Mutations in an antibody Fv modelled against a DUF6950 domain-containing protein

The target is a DUF6950 domain-containing protein from Enterobacteriaceae.

Target sequence: MLNQDYIKQALITDFINETVGHQFEYGKYDCNLQMVKLVDILTGSDHYQKLHNKYSCPKTGFALSKKEIGFTDTMSFINHYFDQEELPSFDNGNILVFSQKQRNKKTYHVALVYSGYALAVNGRGVYQMVPASMVEYESSWRIKPCQ

Starting Fv, with heavy (HC) and light (LC) chains each numbered sequentially: VH: QVQLPESGPRLVKPSETLSLTCSVSGESINSRYAWWTWIRQHPGKGLEWIGNIEYTGTTDYSPSLKTRLTISIDTSKNQFYLRLNSATAADTAVYYCARHGLPKIRDKSSYLTMDVWGQGTTVTVSS VL: DIVMTQSPLSLPVTPGEPASISCRSSQSLPEYTAVNSIDWYLQKPGQSPQLLIYLVAFRFSGVPDRFSGSGSGTYFTLKISRVEAEDVGVYYCMQISLNTDTFGQGTKVEIK

In silico complex, binder last:
């Protein structure tokens, strides 16, 4: 019970720190993979290993996700595992969601919240931890209760 | 305490190569949790970014200097280097090295880009 | 090339009064960046530059709370709520971009 919580905390913080200092790269160091890894740690699923190092762009990543884990896009995954918060709590394991329109296509990005910080890509394109309040998010989401 | 003393010849002749060393103490440069930077400041002028280097040897260079510029790193000596070929009087400046820190969870010692600067070394390019 | 434009370039002040410096970037960040990597530095006379503000709005350790930063997109501001004599020097903004770092021209703050 409490030992399980310590194990999950260690796994999440180790994953975050392994990501810090790496360049954003689809299929290796991207925000969808981070969210997938978080969910695996919290729920005991095995999605991450089915995706990691197996795609190099958003299109092939979403096709692989549909094939291997059954989710066609970022928001369908979020809606399955997370509940939207009316006000951001910045609790451990929350995610902040933002979007950008590129070439008439809206793409969603996430920032993983832990210890009051968010795992975010800086201006260099490198992952670092920043205060969670600095992220210009559109919505905030909490992991669903145990299922 | 991280310190970044700059060193190298203070007088360089025109057309020769300007070469500087930044010696890092108090921290290993063999780490992805920082990158290393050269900056200069011409007499009476503002700061000019020269370039960055990571422990892997990956660099980013100022577009205006890129054709003459080489930045290199030696992780075994904990040093990184600036080479600027074909020096002219316009390269006379104070040269600084600096650290860009990359914060991680449970290590709150640095959240900062250029949180540590060297004291600077003046290089004069003159015949 | 990315350009950071500071305004004003010279700012004479009376101690106890507020001061404001702006910085405008010629380029916005890539779609996947979640934060603006904008720093502010002060170079006091005869010294190396020192960090004041990072990530637009966060004060570096030991920086007095009379200093504050704000902004978004391509426009950023440093404010000093009540200027003190020790605040004289040249202030620089800097943007970290994908493959370049770019300083503004500097704003010289001096006592009238």
């Amino acid at each position: 019970m409490l030992n399980q919580d310590y194990i999950k905390q260690a796994l999440i913080t180790d994953f975050i720190n392994e990501t810090v200092g790496h360049q954003f790269e689809y299929g290796k160091y991207d925000c969808n993979l981070q969210m997938v890894k978080l969910v695996d740690i919290l729920t005991g699923s095995d999605h991450y290993q089915k995706l990691h190092n197996k795609y190099s762009c958003p299109k092939t990543g979403f096709a692989l996700s549909k094939k291997e884990i059954g989710f066609t896009d970022t928001m369908s995954f979020i809606n399955h595992y997370f509940d939207q918060e009316e006000l951001p709590s910045f609790d451990n394991g929350n995610i902040l969601v933002f979007s950008q329109k590129q070439r008439n296509k809206k793409t969603y990005h996430v920032a993983l919240v832990y210890s009051g910080y968010a795992l975010a890509v800086n201006g260099r394109g490198v992952y670092q931890m920043v205060p969670a309040s600095m992220v210009e998010y559109e919505s905030s989401w909490r992991i669903k209760p145990c299922q | 305490q991280v310190q970044l003393p700059e060193s190298g010849p203070r007088l360089v002749k025109p057309s020769e190569t300007l070469s500087l060393t930044c010696s890092v103490s108090g921290e290993s440069i063999n780490s992805r949790y920082a990158w290393w930077t050269w900056i200069r400041q011409h007499p009476g002028k503002g700061l000019e970014w020269i370039g960055n280097i990571e422990y892997t040897g990956t660099t980013d260079y100022s577009p205006s200097l890129k054709t003459r510029l080489t930045i290199s790193i030696d992780t075994s000596k904990n040093q990184f280097y600036l080479r600027l070929n074909s020096a002219t009087a316009a390269d006379t400046a104070v040269y600084y090295c600096a650290r860009h820190g990359l914060p991680k969870i449970r290590d709150k010692s640095s959240y900062l880009t250029m949180d540590v600067w060297g004291q600077g070394t003046t290089v004069t390019v003159s015949s | 090339d990315i350009v950071m434009t500071q305004s004003p370039l010279s700012l004479p002040v009376t101690p106890g009064e507020p001061a404001s410096i702006s910085c405008r970037s010629s380029q916005s960040l890539p779609e996947y960046t979640a934060v603006n990597s904008i720093d502010w530095y002060l170079q006091k006379p005869g010294q190396s530059p020192q960090l004041l503000i990072y990530l637009v709005a966060f004060r570096f350790s030991g920086v007095p709370d009379r200093f504050s930063g704000s902004g978004s997109g391509t426009y950023f501001t440093l404010k000093i709520s009540r200027v003190e004599a020790e605040d004289v020097g040249v202030y620089y903004c800097m943007q970290i971009s994908l493959n370049t770092d770019t300083f503004g021209q500097g704003t010289k703050v001096e006592i009238k």

All structures and effects described here come from computer prediction, and none is measured.

Round 1. With HC D60N and LC A34L in place, predicted binding stays about level. Neutral HC Asn60, in CDR-H2, loses the aspartate's salt bridge to target Arg124. In CDR-L1, LC Leu34 keeps the alanine's contacts with target Phe98, Ala120 and Val121 and also reaches Ala111. The effects may offset each other, and the starting design remains the parent.

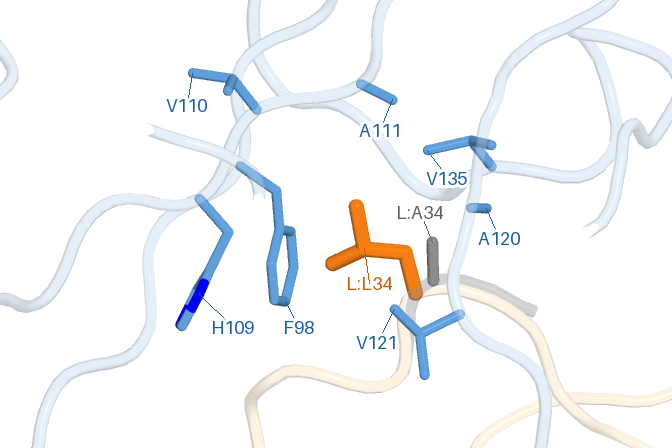
LC A34L near target Phe98, Ala111, Ala120 and Val121, with the old side chain gray, the new one orange and target residues blue. Here and below, any dashes link polar atoms that lie close in one sampled model; only those that persist from model to model count as bonds in the text.

Round 2. The LC S97G variant is predicted to bind better than the parent. In CDR-L3, the serine's backbone hydrogen bond to target Arg124 gives way to glancing contact with Gly123 and Arg124, while HC Leu102 gains packing against target Gln128. Glycine may let the loop settle more comfortably. This variant becomes the parent.

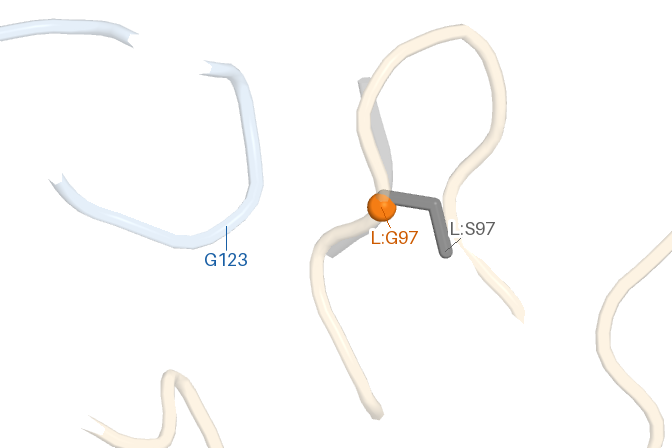
LC S97G beside target Gly123.

Round 3. For HC L102Y with LC A34F, modelled engagement is sharply reduced. In the parent, HC Leu102 of CDR-H3 rests against target Gln128, and LC Ala34 against Phe98 and Ala120. The variant yields no reliable complex. Either aromatic ring could crowd its site, and both mutations are dropped.

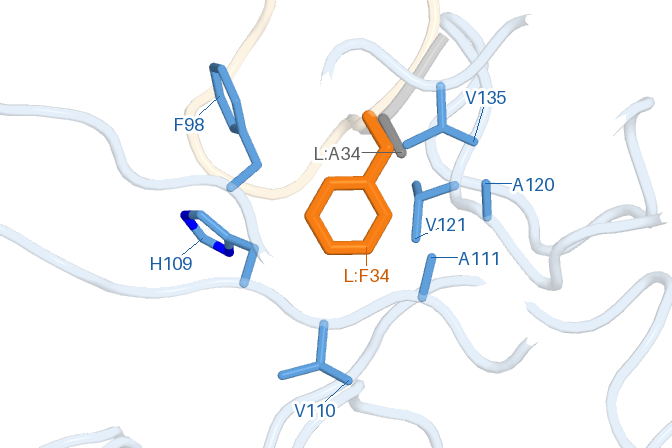
LC A34F among target Phe98, Ala111, Ala120 and Val121.

Round 4. HC Y33D loosens the predicted hold on the target. In CDR-H1, the tyrosine hydrogen-bonds to the backbone of target Asn17 and lies against Val20, whereas aspartate makes no lasting contact. A short, charged side chain probably lacks both the reach and the nonpolar surface needed here. The parent is kept.

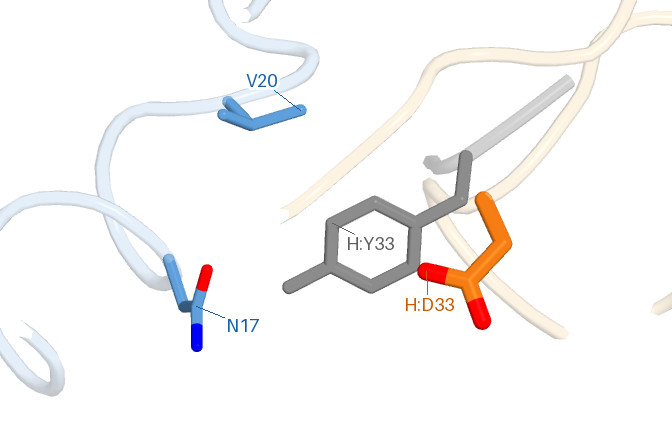
HC Y33D beside target Asn17 and Val20.

Round 5. HC Y33G together with LC L55K is predicted to reduce binding greatly. Glycine removes the ring that meets target Asn17 and Val20, and lysine brings a charge to the CDR-L2 site where leucine touches hydrophobic target Val130. No dependable binding mode emerges, either change could be responsible, and neither is kept.

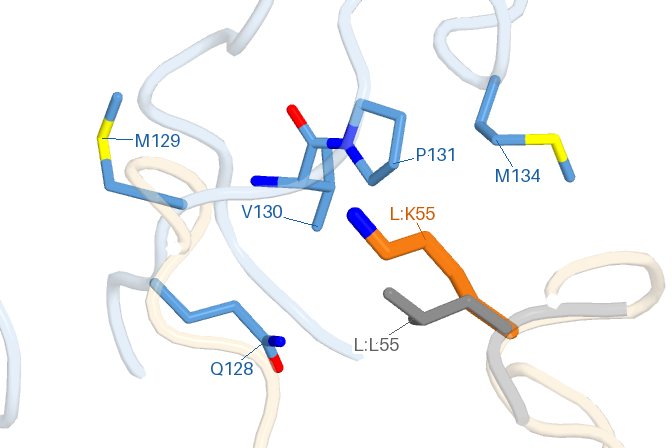
LC L55K near target Val130, Pro131 and Met134, with the variant laid onto the earlier design's pose.

Round 6. Carrying HC R32K and LC L98I, the binder forms a weaker predicted interaction than the parent does. HC Arg32, in CDR-H1, hydrogen-bonds to target His22 and the backbone of Asn17, Glu18 and Val20, whereas lysine retains only the Glu18 bond. In CDR-L3, LC Ile98 keeps the backbone bond to target Gly123 and adds one to Arg124. Loss of arginine's broad hydrogen-bonding group is a plausible cause, though it is not isolated here. The parent stands.

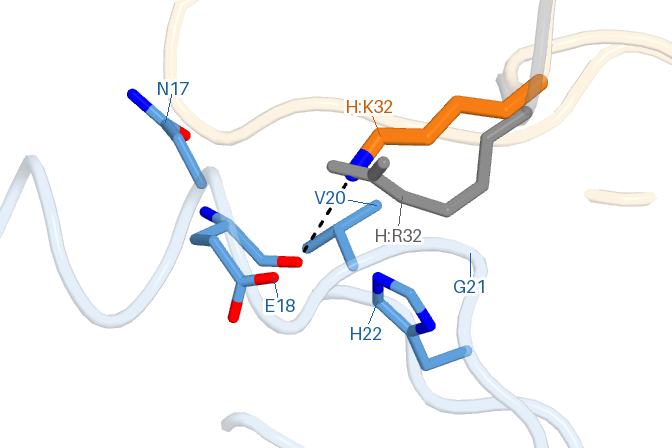
HC R32K beside target Asn17, Glu18, Val20, Gly21 and His22.

Round 7. With HC Y33S and LC L98V in place, predicted binding falls steeply. Serine keeps a hydroxyl but probably cannot stand in for tyrosine at target Asn17 and Val20, while valine shortens the residue whose backbone bonds to target Gly123. The complex cannot be modelled with confidence, leaving each contribution unknown. Both are discarded.

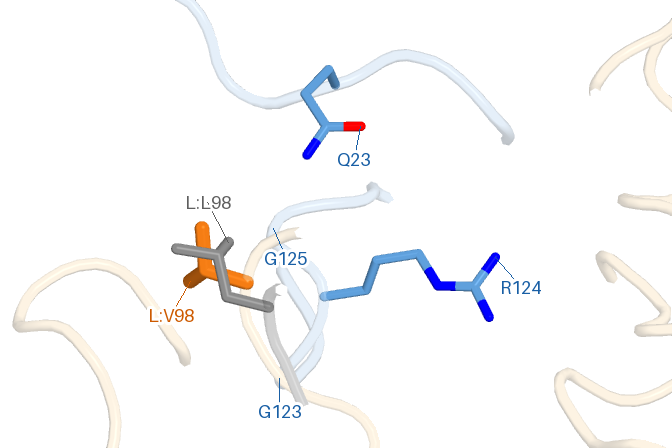
LC L98V near target Gln23, Gly123, Arg124 and Gly125.

Round 8. The HC N52D variant is expected to bind about as well as the parent. In CDR-H2, asparagine only grazes target Arg124, and aspartate forms a salt bridge with it. That arginine already pairs with HC Asp60 and LC Asp101, so another acid may add little. The mutation is not carried forward.

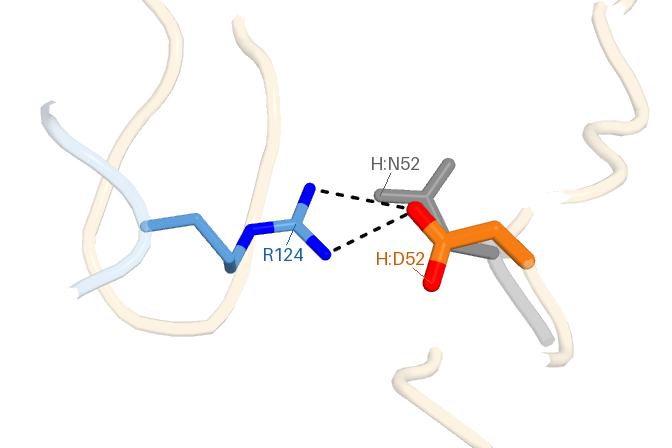
HC N52D beside target Arg124.

Round 9. For LC L98V alone, modelled engagement is reduced. Valine preserves the backbone bond to target Gly123 and adds one to Arg124, so the contacts do not explain the decline. Like isoleucine in round 6, it branches close to the backbone, which may suit this loop poorly. The parent is unchanged.

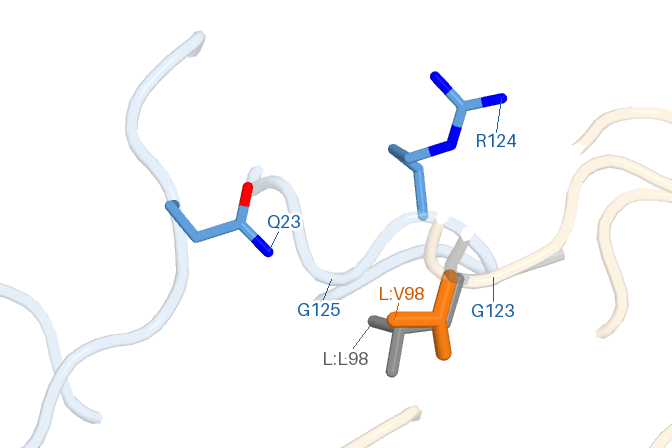
LC L98V with target Gln23, Gly123, Arg124 and Gly125.

Round 10. HC R32H gives a looser predicted hold. Histidine merely brushes target Gly21, forfeiting the arginine's hydrogen bonds, and HC Tyr33 and Lys104 lose contacts with target Asn17. New packing elsewhere, including HC Tyr111 against target Val130 and Pro131, apparently does not compensate. The arginine is retained.

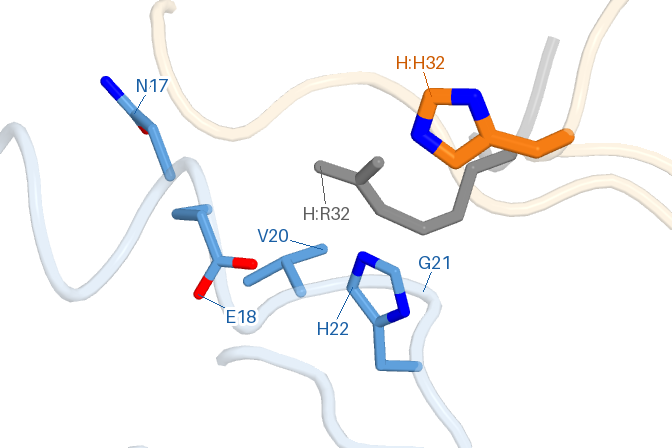
HC R32H near target Asn17, Glu18, Val20, Gly21 and His22.

Round 11. HC R32Y with LC D101P is predicted to weaken binding severely. The pair removes the arginine that bonds along target Asn17 to His22 and the CDR-L3 aspartate that pairs with target Arg124. No credible complex results, perhaps because separate polar anchors go at once. Neither mutation is kept.

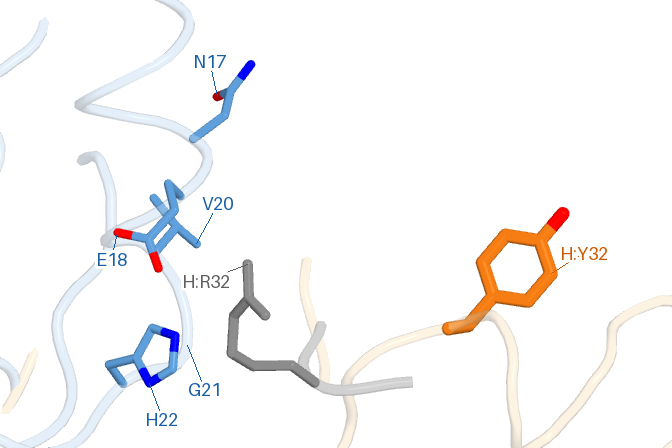
HC R32Y near target Asn17, Glu18, Val20 and His22, with the variant laid onto the earlier design's pose.

Round 12. Carrying LC A34P and LC L98P, the binder forms a stronger predicted interaction than the parent does. LC Pro34 still meets target Phe98 and Ala120, adds Val135, and switches its backbone hydrogen bond from Val121 to Glu136. LC Pro98 gives up the bond to target Gly123 and makes only light contact. Proline may hold either loop in a favorable shape, but the credit cannot be divided. This variant becomes the parent.

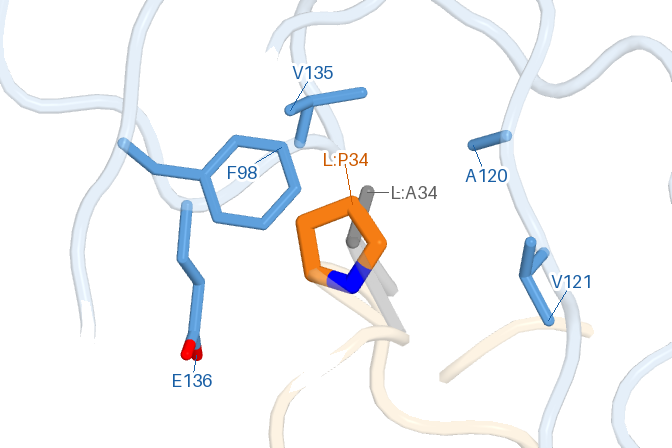
LC A34P among target Phe98, Ala120, Val121, Val135 and Glu136.

Round 13. With LC I96W in place, predicted binding drops sharply. In CDR-L3, isoleucine fits against target Gly123 and Arg124, while tryptophan meets Asn122 and Arg124. HC Asn52 also loses a hydrogen bond that it makes to target Arg124 in this parent. The bulky indole may disturb the arginine's surroundings, and isoleucine stays.

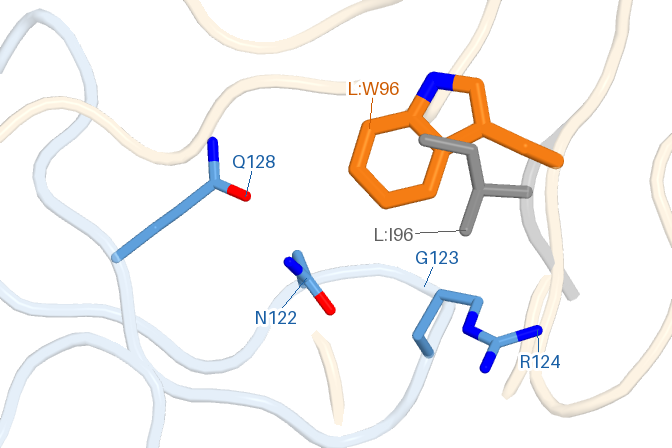
LC I96W beside target Asn122, Gly123, Arg124 and Gln128.

Round 14. The LC P30A and LC Y32N variant is predicted to bind better than the parent. In CDR-L1, position 30 remains peripheral, skimming target Glu136 instead of Gln100. LC Asn32 trades the tyrosine's packing against target Phe24 and Val121 for a backbone hydrogen bond to Gln100, and HC Ile105 regains contact with target Ile16. The pair may let the loop seat differently, although neither is tested alone. Both enter the parent.

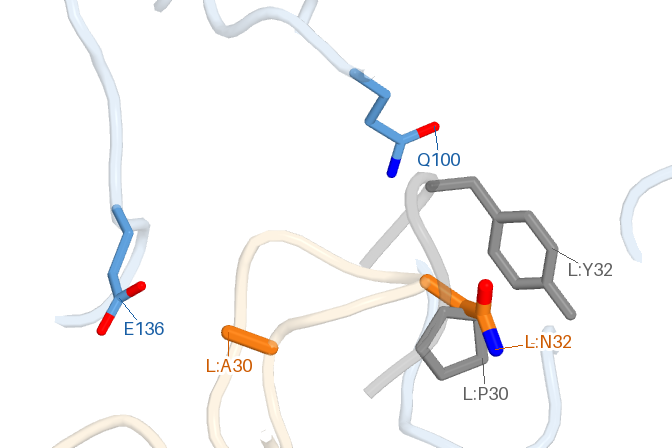
LC Y32N and LC P30A near target Gln100 and Glu136, with the old binder laid onto the new pose.

Round 15. For HC P103L, modelled engagement is greatly reduced. In CDR-H3, proline rests on target Gln128 and forms a backbone hydrogen bond with Met129, whereas leucine makes no stable contact. Neighboring HC Leu102 and Lys104 lose packing against target Val126 and Asn17, respectively, suggesting that proline organizes the loop. It is retained.

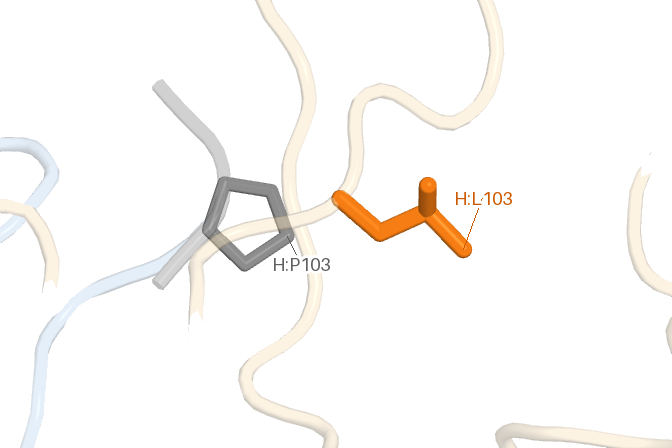
HC P103L, with the old binder laid onto the new pose and no target residue close enough to draw.

Round 16. LC T33V with LC V56I loosens the predicted hold. In CDR-L1, valine lacks threonine's hydroxyl and loses the hydrogen bond to the target Val121 backbone. LC Asn32 and Ser37 also lose their bonds to target Gln100 and Gly123, respectively. In CDR-L2, LC Ile56 meets target Met134 as valine does. The missing hydroxyl is the likelier cause, though unproven, and the parent is kept.

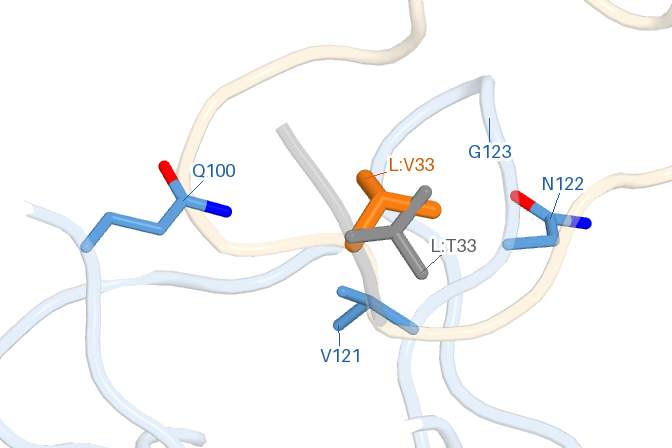
LC T33V near target Gln100, Val121, Asn122 and Gly123.

Round 17. HC G101S is predicted to reduce binding greatly. Neither residue at this CDR-H3 position has a lasting target contact, yet the binder shifts. HC Arg32 loses packing against target Glu18 and Gly21, and HC Tyr33 loses its bond to Asn17. Glycine may allow a loop geometry that serine cannot. The mutation is dropped.

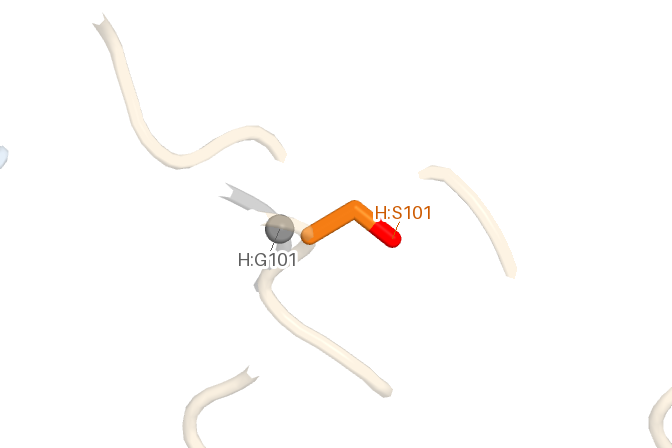
HC G101S, with the old binder laid onto the new pose and no target residue near enough to show.

The best design is the round 14 variant, with an unchanged HC and the LC mutations P30A, Y32N, A34P, S97G and L98P. It is predicted to bind far better than the starting design, with moderate confidence in the modelled interface.

Final sequence: VH: QVQLPESGPRLVKPSETLSLTCSVSGESINSRYAWWTWIRQHPGKGLEWIGNIEYTGTTDYSPSLKTRLTISIDTSKNQFYLRLNSATAADTAVYYCARHGLPKIRDKSSYLTMDVWGQGTTVTVSS VL: DIVMTQSPLSLPVTPGEPASISCRSSQSLAENTPVNSIDWYLQKPGQSPQLLIYLVAFRFSGVPDRFSGSGSGTYFTLKISRVEAEDVGVYYCMQIGPNTDTFGQGTKVEIK

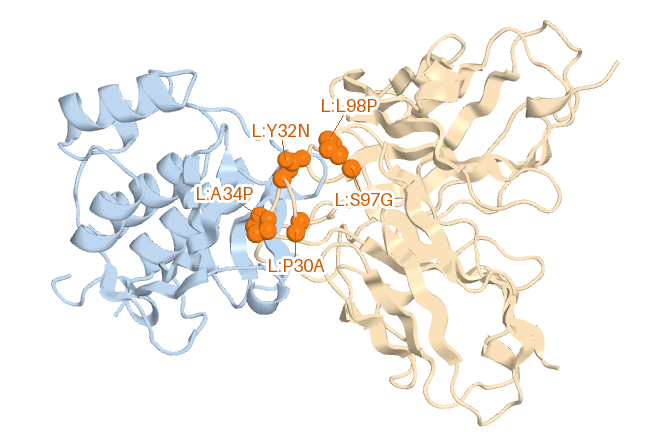
The final complex, with the target pale blue, the binder pale orange and side chains that differ from the start as orange spheres.

Along target Asn17 to His22, the predictions favor the long, hydrogen-bonding side chains of HC Arg32 and Tyr33. They also favor HC Gly101 and Pro103, probably for shaping the loop that sets HC Ile105 against target Thr13, Ile16, Tyr114 and Met129. Target Arg124 is met by the acidic HC Asp60 and LC Asp101 and by the moderately sized LC Ile96, and a further acid brings no predicted gain. Nonpolar LC Leu55, Val56 and Phe58 cover target Val130, Pro131 and Met134, while LC Thr33 offers a hydroxyl to the Val121 backbone.

The predicted gains come from compact residues in the LC loops: Gly97 alone, Pro34 with Pro98, and Ala30 with Asn32. The predictions argue against replacing HC Arg32, Tyr33, Gly101 or Pro103, and against tryptophan at LC 96 or valine at LC 98. Less certainly, since these occur only in paired mutations, they disfavor aromatic rings at HC 102 and LC 34, a charge at LC 55 and loss of the LC Thr33 hydroxyl.